# Antibody variants against a bacterial ATP-binding protein

The target is a bacterial ATP-binding protein: MGMAANEIERRILKALPDAIVEIRDLAGDGDHYAATVTSEAFRGKTRVQQHQMVNAAFGEDMGTVLHSLALQTKAPD

The starting antibody Fv, numbered sequentially along each chain, is: VH: QVQLVQSGAEVKKPGASVKVSCKASGYTFTTFRLNWVRQAPGQGLEWMGEIKPVLGFTYYDEKFQGRVTMTRDTSISTAYMELSRLRSDDTAVYYCARADKPYTRSLAYWGQGTTVTVSS VL: DIQMTQSPSFLSASVGDRVTITCRASQSIYRYLAWYQQKPEKAPKRLIYKANTLQSGVPSRFSGSGSGTEFTLTISSLQPEDFATYYCQQGLQRLLTFGQGTKLEIK

Backbone model:
């Protein structure tokens, strides 16, 4: 039922072509992931805005196919 | 200190494949993406693709999609680039390269290069 | 894709000269620009990153400037060892692109 980690990365990078994406499989189960997303597009945005930008990459798959994606977002140093 | 040591020169015929290795040392291999860049004689630098060693995720320039395969063996800290269906215009020096930080894409560390000559 | 265009393609200068090479990006790359030096039969060597940050061990006669779409590499007093080809490279997106190169010859 979960989305594969490489598909998660692909979706994020399609929406944010400059992003550096680091994905971890939290339980080793292919269903619960953490992603750290670094993008220049996040500069000057609130955390809520940044997370909304990432979540938009998944559209309706949020909450159905992609249940558990913990996000950390930041602009590059 | 970071080092990237590549395999030796190769001479191939058109239609063959070549696999170039890049052995990394002096850092935690899985922390950094590795890039492959080539340079034909007298020409500029051409980026081919990247590999993230932790899960083996790759991203290739469209130009090489379907002919290039980038892999790695984390147990020996080695990355590989394989190019199939070789043509004479694939004659080039092939480099592996790495950024100095995970969040940058400029290439601070370069392998010595591997010359691949494709001739009939 | 982000295209990188260098000028000039060839440059001939004397030891002691001030040399300037320019690089233009087809869209804004902010400050994500690097400069490389490549000598014959050697791998490229990064000189400058983030547009104006000098790589450790690179002589201070090298400097970089610019942001957005227009960038400049300057060598303030050309030395014989600076005979090389120079490349710019955008590092904003993961599809890396290089300028076509500038070959610098010493008169």
């Amino acid at each position: 039922m979960g989305m594969a980690a490489n598909e998660i990365e692909r979706r994020i990078l399609k929406a944010l072509p400059d992003a550096i994406v680091e994905i971890r499989d939290l339980a080793g189960d292919g269903d619960h992931y953490a992603a750290t997303v670094t993008s220049e597009a996040f500069r000057g945005k609130t955390r809520v805005q940044q997370h909304q930008m990432v979540n938009a990459a998944f559209g309706e798959d949020m909450g159905t196919v992609l249940h558990s994606l913990a996000l950390q977002t930041k602009a590059p140093d | 200190q970071v080092q990237l040591v590549q395999s030796g020169a190769e001479v191939k015929k058109p239609g063959a494949s070549v696999k170039v290795s890049c052995k990394a040392s002096g850092y935690t291999f899985t922390t950094f993406r590795l890039n492959w860049v080539r340079q034909a004689p007298g020409q500029g630098l051409e980026w081919m693709g990247e590999i993230k060693p932790v899960l083996g995720f790759t991203y290739y320039d469209e130009k090489f999609q379907g002919r290039v395969t980038m892999t790695r063996d984390t147990s020996i800290s080695t990355a590989y680039m394989e190019l199939s269906r070789l043509r004479s215009d694939d004659t080039a020096v092939y480099y592996c390269a790495r950024a100095d930080k995970p969040y940058t894409r400029s290439l601070a560390y370069w392998g010595q290069g591997t010359t691949v000559t494709v001739s009939s | 894709d982000i295209q990188m265009t260098q000028s000039p393609s060839f440059l001939s200068a004397s030891v002691g000269d001030r040399v300037t090479i320019t690089c233009r990006a087809s869209q804004s790359i902010y400050r994500y620009l690097a400069w490389y030096q490549q000598k014959p039969e050697k791998a490229p060597k990064r000189l400058i990153y983030k547009a104006n940050t000098l790589q450790s061990g690179v002589p201070s006669r090298f400097s970089g400037s610019g942001s957005g779409t227009e960038f400049t590499l300057t060598i303030s007093s050309l030395q014989p060892e600076d005979f090389a080809t120079y490349y710019c490279q955008q590092g904003l997106q993961r599809l890396l692109t290089f300028g076509q190169g500038t070959k610098l010859e010493i008169k």

All structures and binding effects here are model predictions, and experiments might show something different.

## The light-chain loops

What happens with light L92F/Q93I, where Leu92 rests against target Asp18 and Gln93 against target Pro17? Predicted affinity is higher, and this design becomes the baseline. The new residues keep the same partners, while light Tyr32 gains contact with target Pro76. A broader ring and a less polar neighbour may cover this target loop better, though neither mutation can be credited alone.

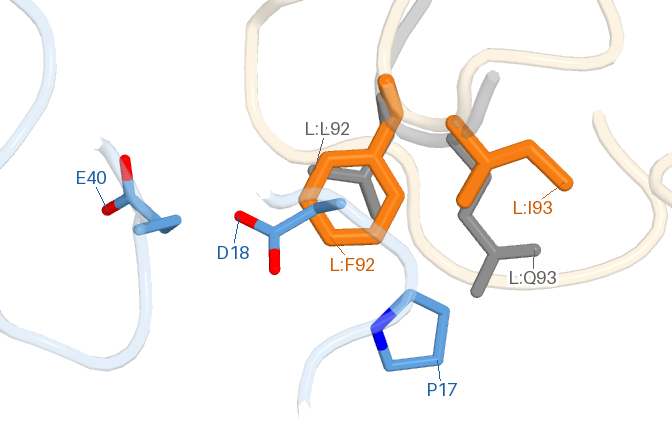
Light L92F/Q93I near target Pro17, Asp18 and Glu40, with old side chains gray, new ones orange and target residues blue. The close-ups each come from a single predicted structure, whose polar contacts are dashed; the text goes by what most predictions agree on, which may be fewer bonds.

How does light F92K fare, putting a positive charge where the ring meets target Asp18? Predicted affinity is far lower, so Phe92 stays. No reliable binding pose emerges. Lysine might seem a natural partner for aspartate, but the position probably depends more on nonpolar packing.

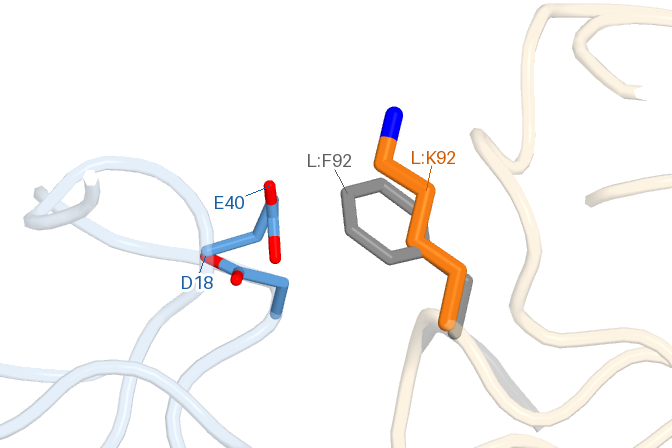
Light F92K with target Asp18 and Glu40.

Light Tyr32 hydrogen-bonds to target Glu40 and lies against it and Pro76, so what does Y32H do? Predicted affinity is about the same, and the baseline keeps tyrosine. Histidine makes the same contacts, suggesting that a smaller polar ring can do the job in this setting.

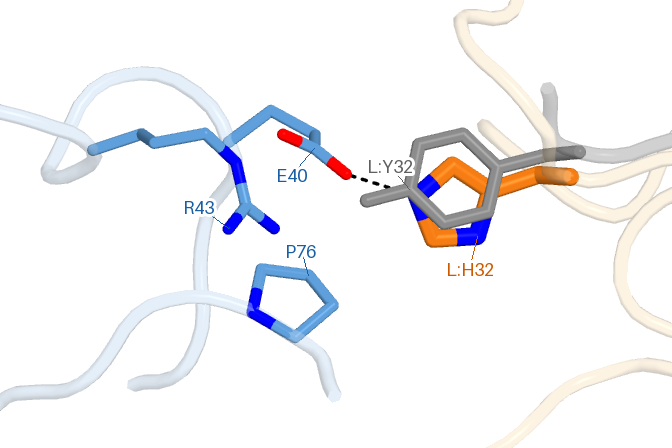
Light Y32H with target Glu40, Arg43 and Pro76.

## Heavy CDR3 and its neighbours

Heavy Tyr103 touches target Glu22 and Lys74. Light Arg31 forms a salt bridge with target Glu40, hydrogen-bonds to the backbone of target Asp77 and sits near the like charge of target Arg43. What follows from heavy Y103I/light R31W? The design has far lower predicted affinity and is set aside. It cannot be placed on the target with confidence. Both mutations remove polar groups and change shape, so either could be responsible.

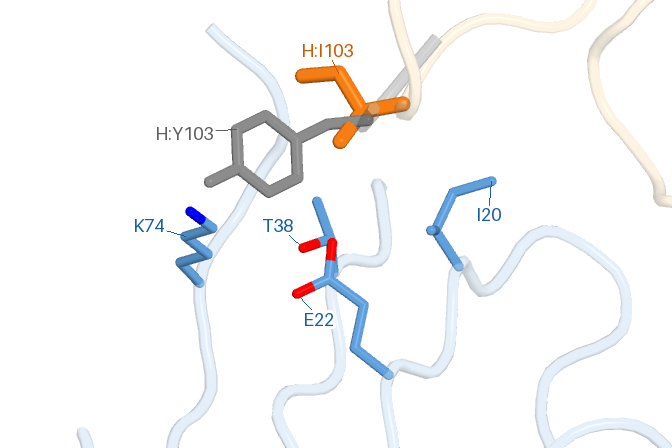
Heavy Y103I with target Ile20, Glu22, Thr38 and Lys74.

Heavy Pro102 only grazes target Ile20, so what comes of P102G? Predicted affinity is higher, and glycine joins the baseline. It too makes little contact, but heavy Phe57 now touches target Glu9, and heavy Tyr59 hydrogen-bonds to Glu9 and meets target Leu13. Light Tyr32 loses target Pro76. A more flexible backbone may let the surrounding loops settle differently.

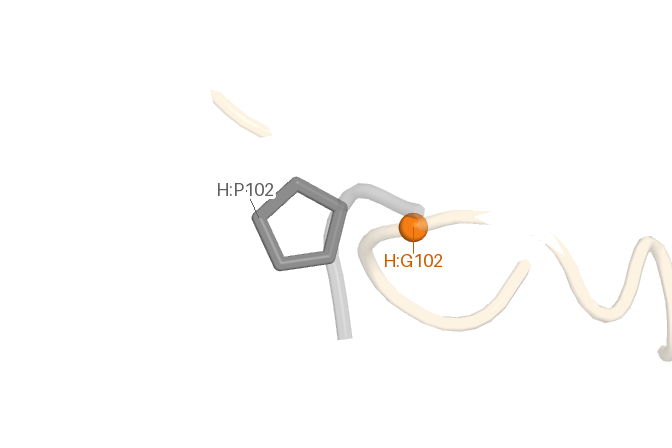
Heavy P102G, with no target residue close enough to draw.

In this baseline, heavy Tyr103 hydrogen-bonds to target Asp18 and the Glu40 backbone, and nestles among target Asp18, Ile20, Thr38, Ser39, Glu40 and Pro76. How does Y103R compare? Predicted affinity is much lower, and tyrosine stays. Arginine forms a salt bridge with target Asp77 but keeps only Pro76 of the old partners. The charge pair apparently cannot replace a well-seated ring.

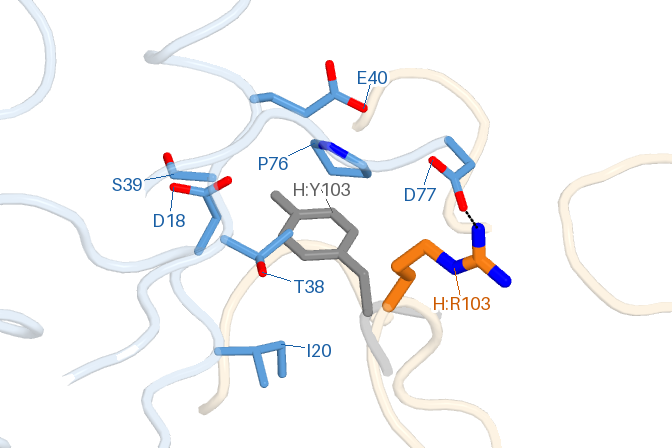
Heavy Y103R with target Asp18, Ile20, Glu40, Pro76 and Asp77.

## Along the target helix

Heavy Phe32 has no steady contact with the target, while light Arg94 leans on target Leu13. What is the effect of heavy F32Y/light R94L? Together they give higher predicted affinity and are carried forward. Heavy Tyr32 still lacks a partner, and light Leu94 only brushes target Leu13 and Pro17. Elsewhere, heavy Phe57 trades target Ala5 for Arg10 and Leu13, the heavy Thr58 backbone hydrogen-bonds to target Arg10, and heavy Tyr59 loses its bond to target Glu9. The benefit may be indirect and cannot be assigned to either mutation.

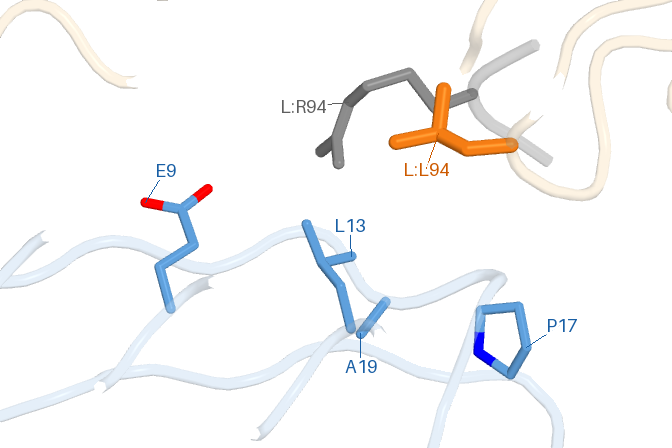
Light R94L with target Glu9, Leu13, Pro17 and Ala19.

Heavy Phe57 now lies along target Asn6, Glu9, Arg10 and Leu13. What does adding a hydroxyl through F57Y do? Predicted affinity is lower, so phenylalanine remains. Tyrosine contacts target Ala5, Asn6 and Ile23, and the bond from heavy Thr58 to target Arg10 disappears. Accommodating the hydroxyl probably shifts the ring from its seat on the helix.

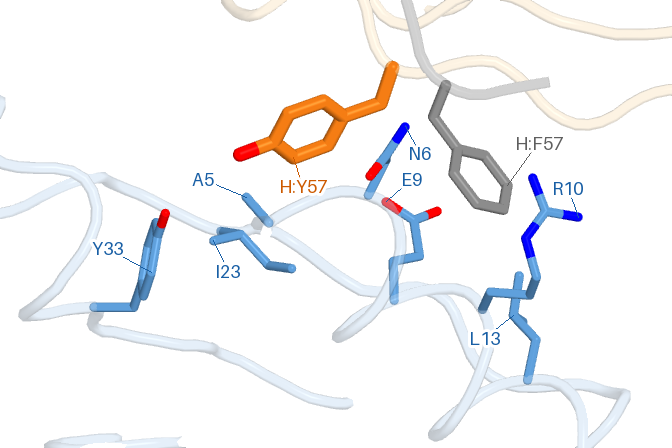
Heavy F57Y with target Ala5, Asn6, Glu9, Arg10, Leu13 and Ile23.

What about light L94W, where leucine just reaches target Leu13 and Pro17? With higher predicted affinity, this design becomes the baseline. Tryptophan presses against both residues, and its backbone hydrogen-bonds to that of Pro17. Heavy Tyr59 regains its bond to target Glu9 and packs against it, while heavy Phe57 exchanges target Arg10 and Leu13 for Ala5. The large ring likely spans a nonpolar patch between helix and loop that leucine cannot cover.

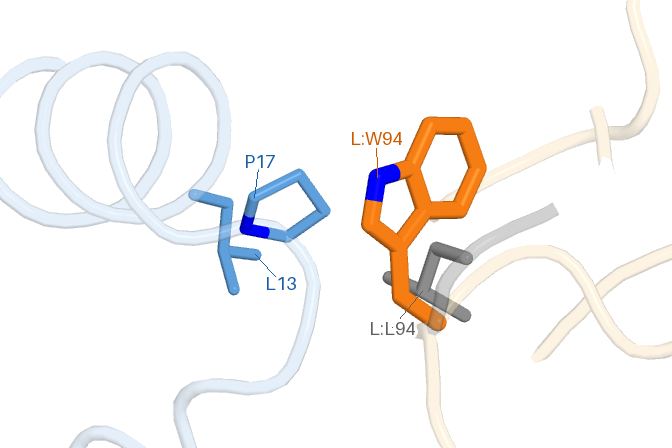
Light L94W with target Leu13 and Pro17.

## Around target Asp18 and Glu40

Heavy Leu55 makes no lasting target contact, and light Tyr30 rests on target Glu40. Where does heavy L55E/light Y30H lead? Predicted affinity is essentially unchanged, and neither mutation is kept. Heavy Glu55 finds no partner, and light His30 still meets target Glu40. Heavy Arg105 stops packing against target Asp18 and light Arg31 loses its bond to target Asp77, seemingly at little net cost.

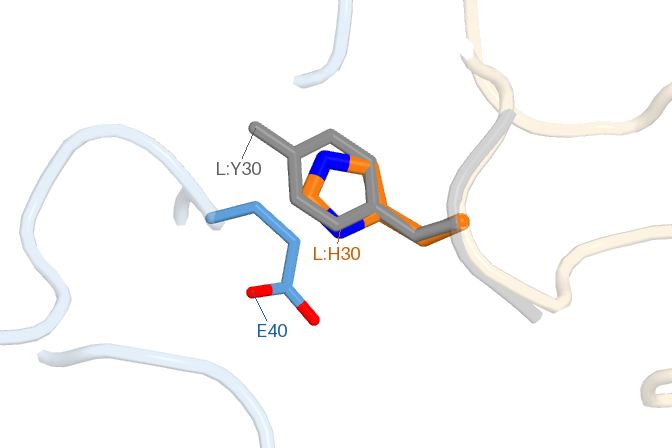
Light Y30H with target Glu40.

Heavy Tyr103 still bonds to target Asp18 and covers the adjoining surface, while light Arg31 bonds to the target Asp77 backbone near Arg43. How does heavy Y103I/light R31N perform? Predicted affinity comes out lower, leaving the baseline in place. Heavy Ile103 touches only target Pro76, light Asn31 has no steady partner, and heavy Arg105 no longer packs against target Asp18. These losses may outweigh any relief of charge repulsion.

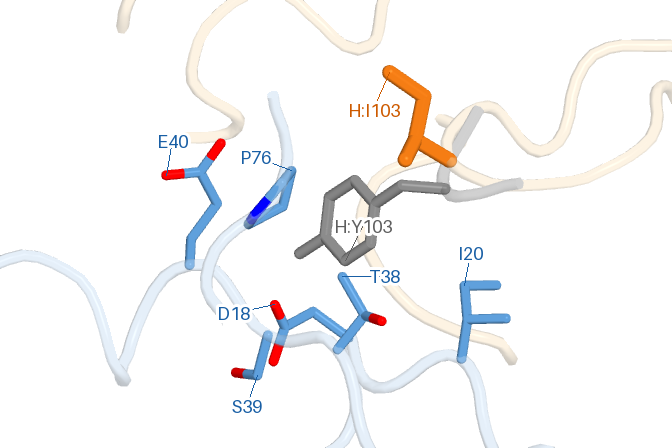
Heavy Y103I with target Asp18, Ile20, Thr38, Ser39, Glu40 and Pro76.

With light Arg31 placed as before and light Phe92 against target Asp18 and Glu40, what does light R31F/F92D bring? Predicted affinity is far lower, and the pair is dropped. There is no dependable pose to inspect. Aspartate beside acidic target residues would plausibly be repelled, though replacing the arginine may also contribute.

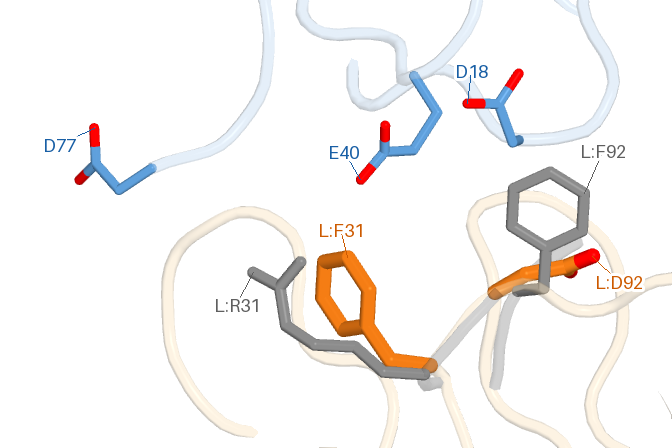
Light R31F/F92D laid onto the earlier design's pose, with target Asp18, Glu40 and Asp77.

Heavy Arg33 in CDR1 makes only glancing contact with target Ile20, so how does R33H turn out? It leaves predicted affinity much lower, and arginine is retained. Histidine has no steady target contact. Heavy Lys52 loses its packing against target Glu9 and its bond to the target Val21 backbone, and heavy Arg105 loses its packing against target Asp18. Heavy Arg33 may therefore help position the residues that do the binding.

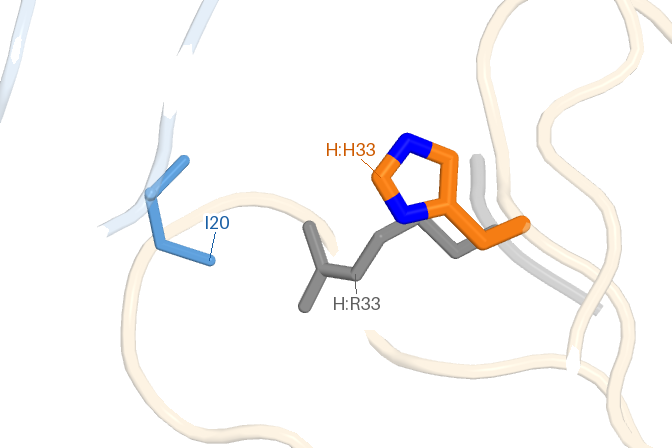
Heavy R33H with target Ile20.

Heavy Arg105 hydrogen-bonds to the backbone of target Asp18 and Ala19 and lies against Asp18, while light Phe92 covers target Asp18 and Glu40. What results from heavy R105W/light F92Y? Far lower predicted affinity leaves the baseline as it is. The pose is uncertain. Tryptophan probably cannot reproduce arginine's hydrogen bonding, but the added tyrosine hydroxyl could share the blame.

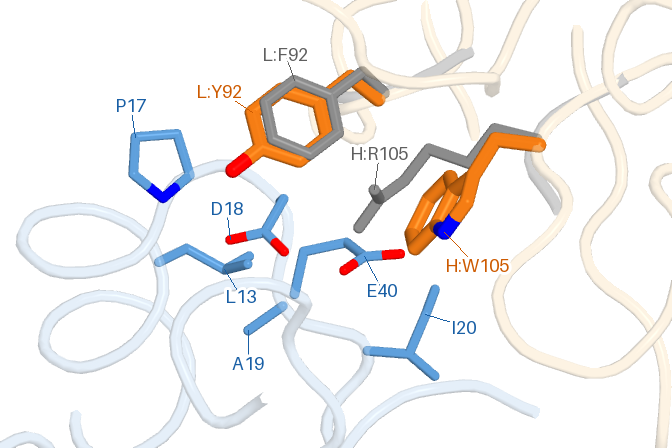
Heavy R105W/light F92Y laid onto the earlier design's pose, with target Pro17, Asp18, Ala19, Ile20 and Glu40.

Heavy Tyr103 and light Tyr32 hydrogen-bond to target Asp18 and Glu40, respectively. What if both become arginine, in heavy Y103R/light Y32R? Predicted affinity is much lower, so both tyrosines stay. Light Arg32 forms a salt bridge with target Glu40, but heavy Arg103 touches only target Ile20 and Pro76. Heavy Arg105's packing against target Asp18 and light Arg31's bond to target Asp77 also go. Again, complementary charge seems a poor exchange for ring packing.

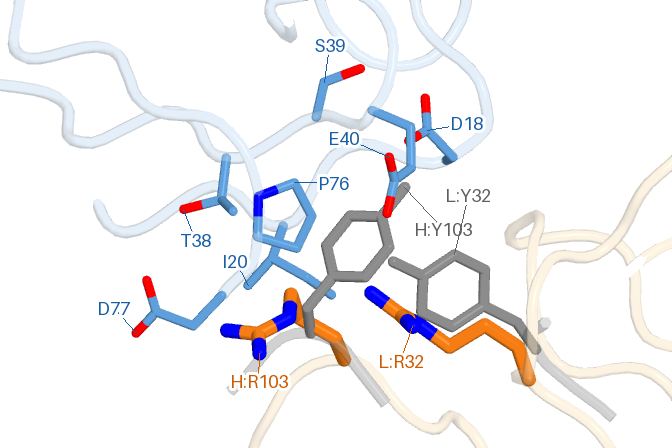
Heavy Y103R/light Y32R with target Asp18, Ile20, Glu40, Pro76 and Asp77.

What does heavy R105G do alone, removing the side chain that bonds to the backbone of target Asp18 and Ala19? This design shows far lower predicted affinity and is not kept. Although no trustworthy pose is available, the single mutation suggests that arginine's reach and hydrogen bonds anchor this target loop.

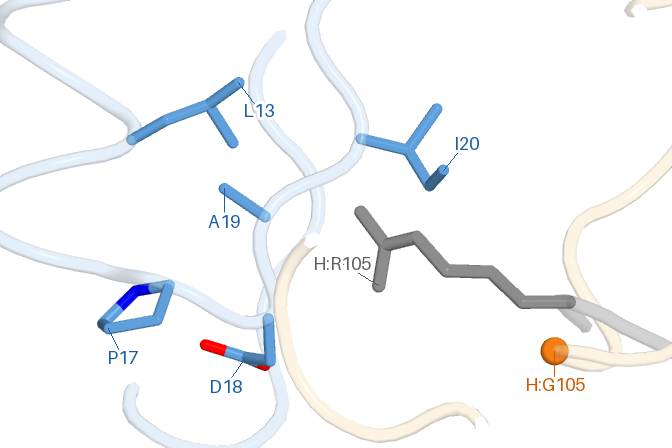
Heavy R105G laid onto the earlier design's pose, with target Leu13, Pro17, Asp18, Ala19 and Ile20.

Heavy Gly102 skims target Ile20, and light Tyr32 bonds to and rests on target Glu40. How does heavy G102P/light Y32H fare? Predicted affinity is far lower, and the baseline holds. Without a reliable pose, contacts cannot explain the size of the drop. Restoring proline reverses an earlier gain, and histidine may be less well tolerated in this baseline than before.

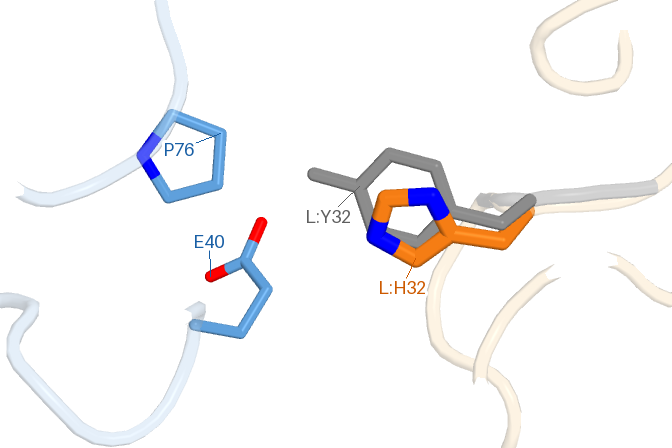
Light Y32H laid onto the earlier design's pose, with target Glu40 and Pro76.

## The whole interface

The best design carries heavy F32Y/P102G and light L92F/Q93I/R94W. Its predicted affinity is far higher than the start's, and its interface is modelled with confidence.

Its sequence is: VH: QVQLVQSGAEVKKPGASVKVSCKASGYTFTTYRLNWVRQAPGQGLEWMGEIKPVLGFTYYDEKFQGRVTMTRDTSISTAYMELSRLRSDDTAVYYCARADKGYTRSLAYWGQGTTVTVSS VL: DIQMTQSPSFLSASVGDRVTITCRASQSIYRYLAWYQQKPEKAPKRLIYKANTLQSGVPSRFSGSGSGTEFTLTISSLQPEDFATYYCQQGFIWLLTFGQGTKLEIK

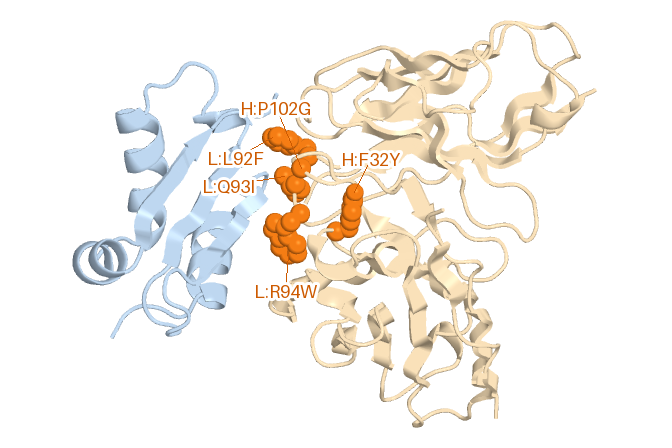
The final complex, with the target pale blue, the binder pale orange and side chains that differ from the start as orange spheres.

Around target Asp18, the predictions favor heavy Tyr103 for broad packing and a hydrogen bond, heavy Arg105 for bonds to the backbone, and a flexible glycine at heavy 102. They also favor nonpolar bulk at light 92 to 94, with tryptophan over target Leu13 and Pro17. Along the helix, heavy Phe57 is preferred without a hydroxyl, while heavy Lys52 and Tyr59 engage target Glu9, perhaps with support from heavy Arg33. Polar rings at light 30 and 32 suit target Glu40.

The predictions argue against charge at light 92, against replacing heavy Arg33, Tyr103 or Arg105, and against giving up a well-packed ring merely because an acidic target residue lies nearby.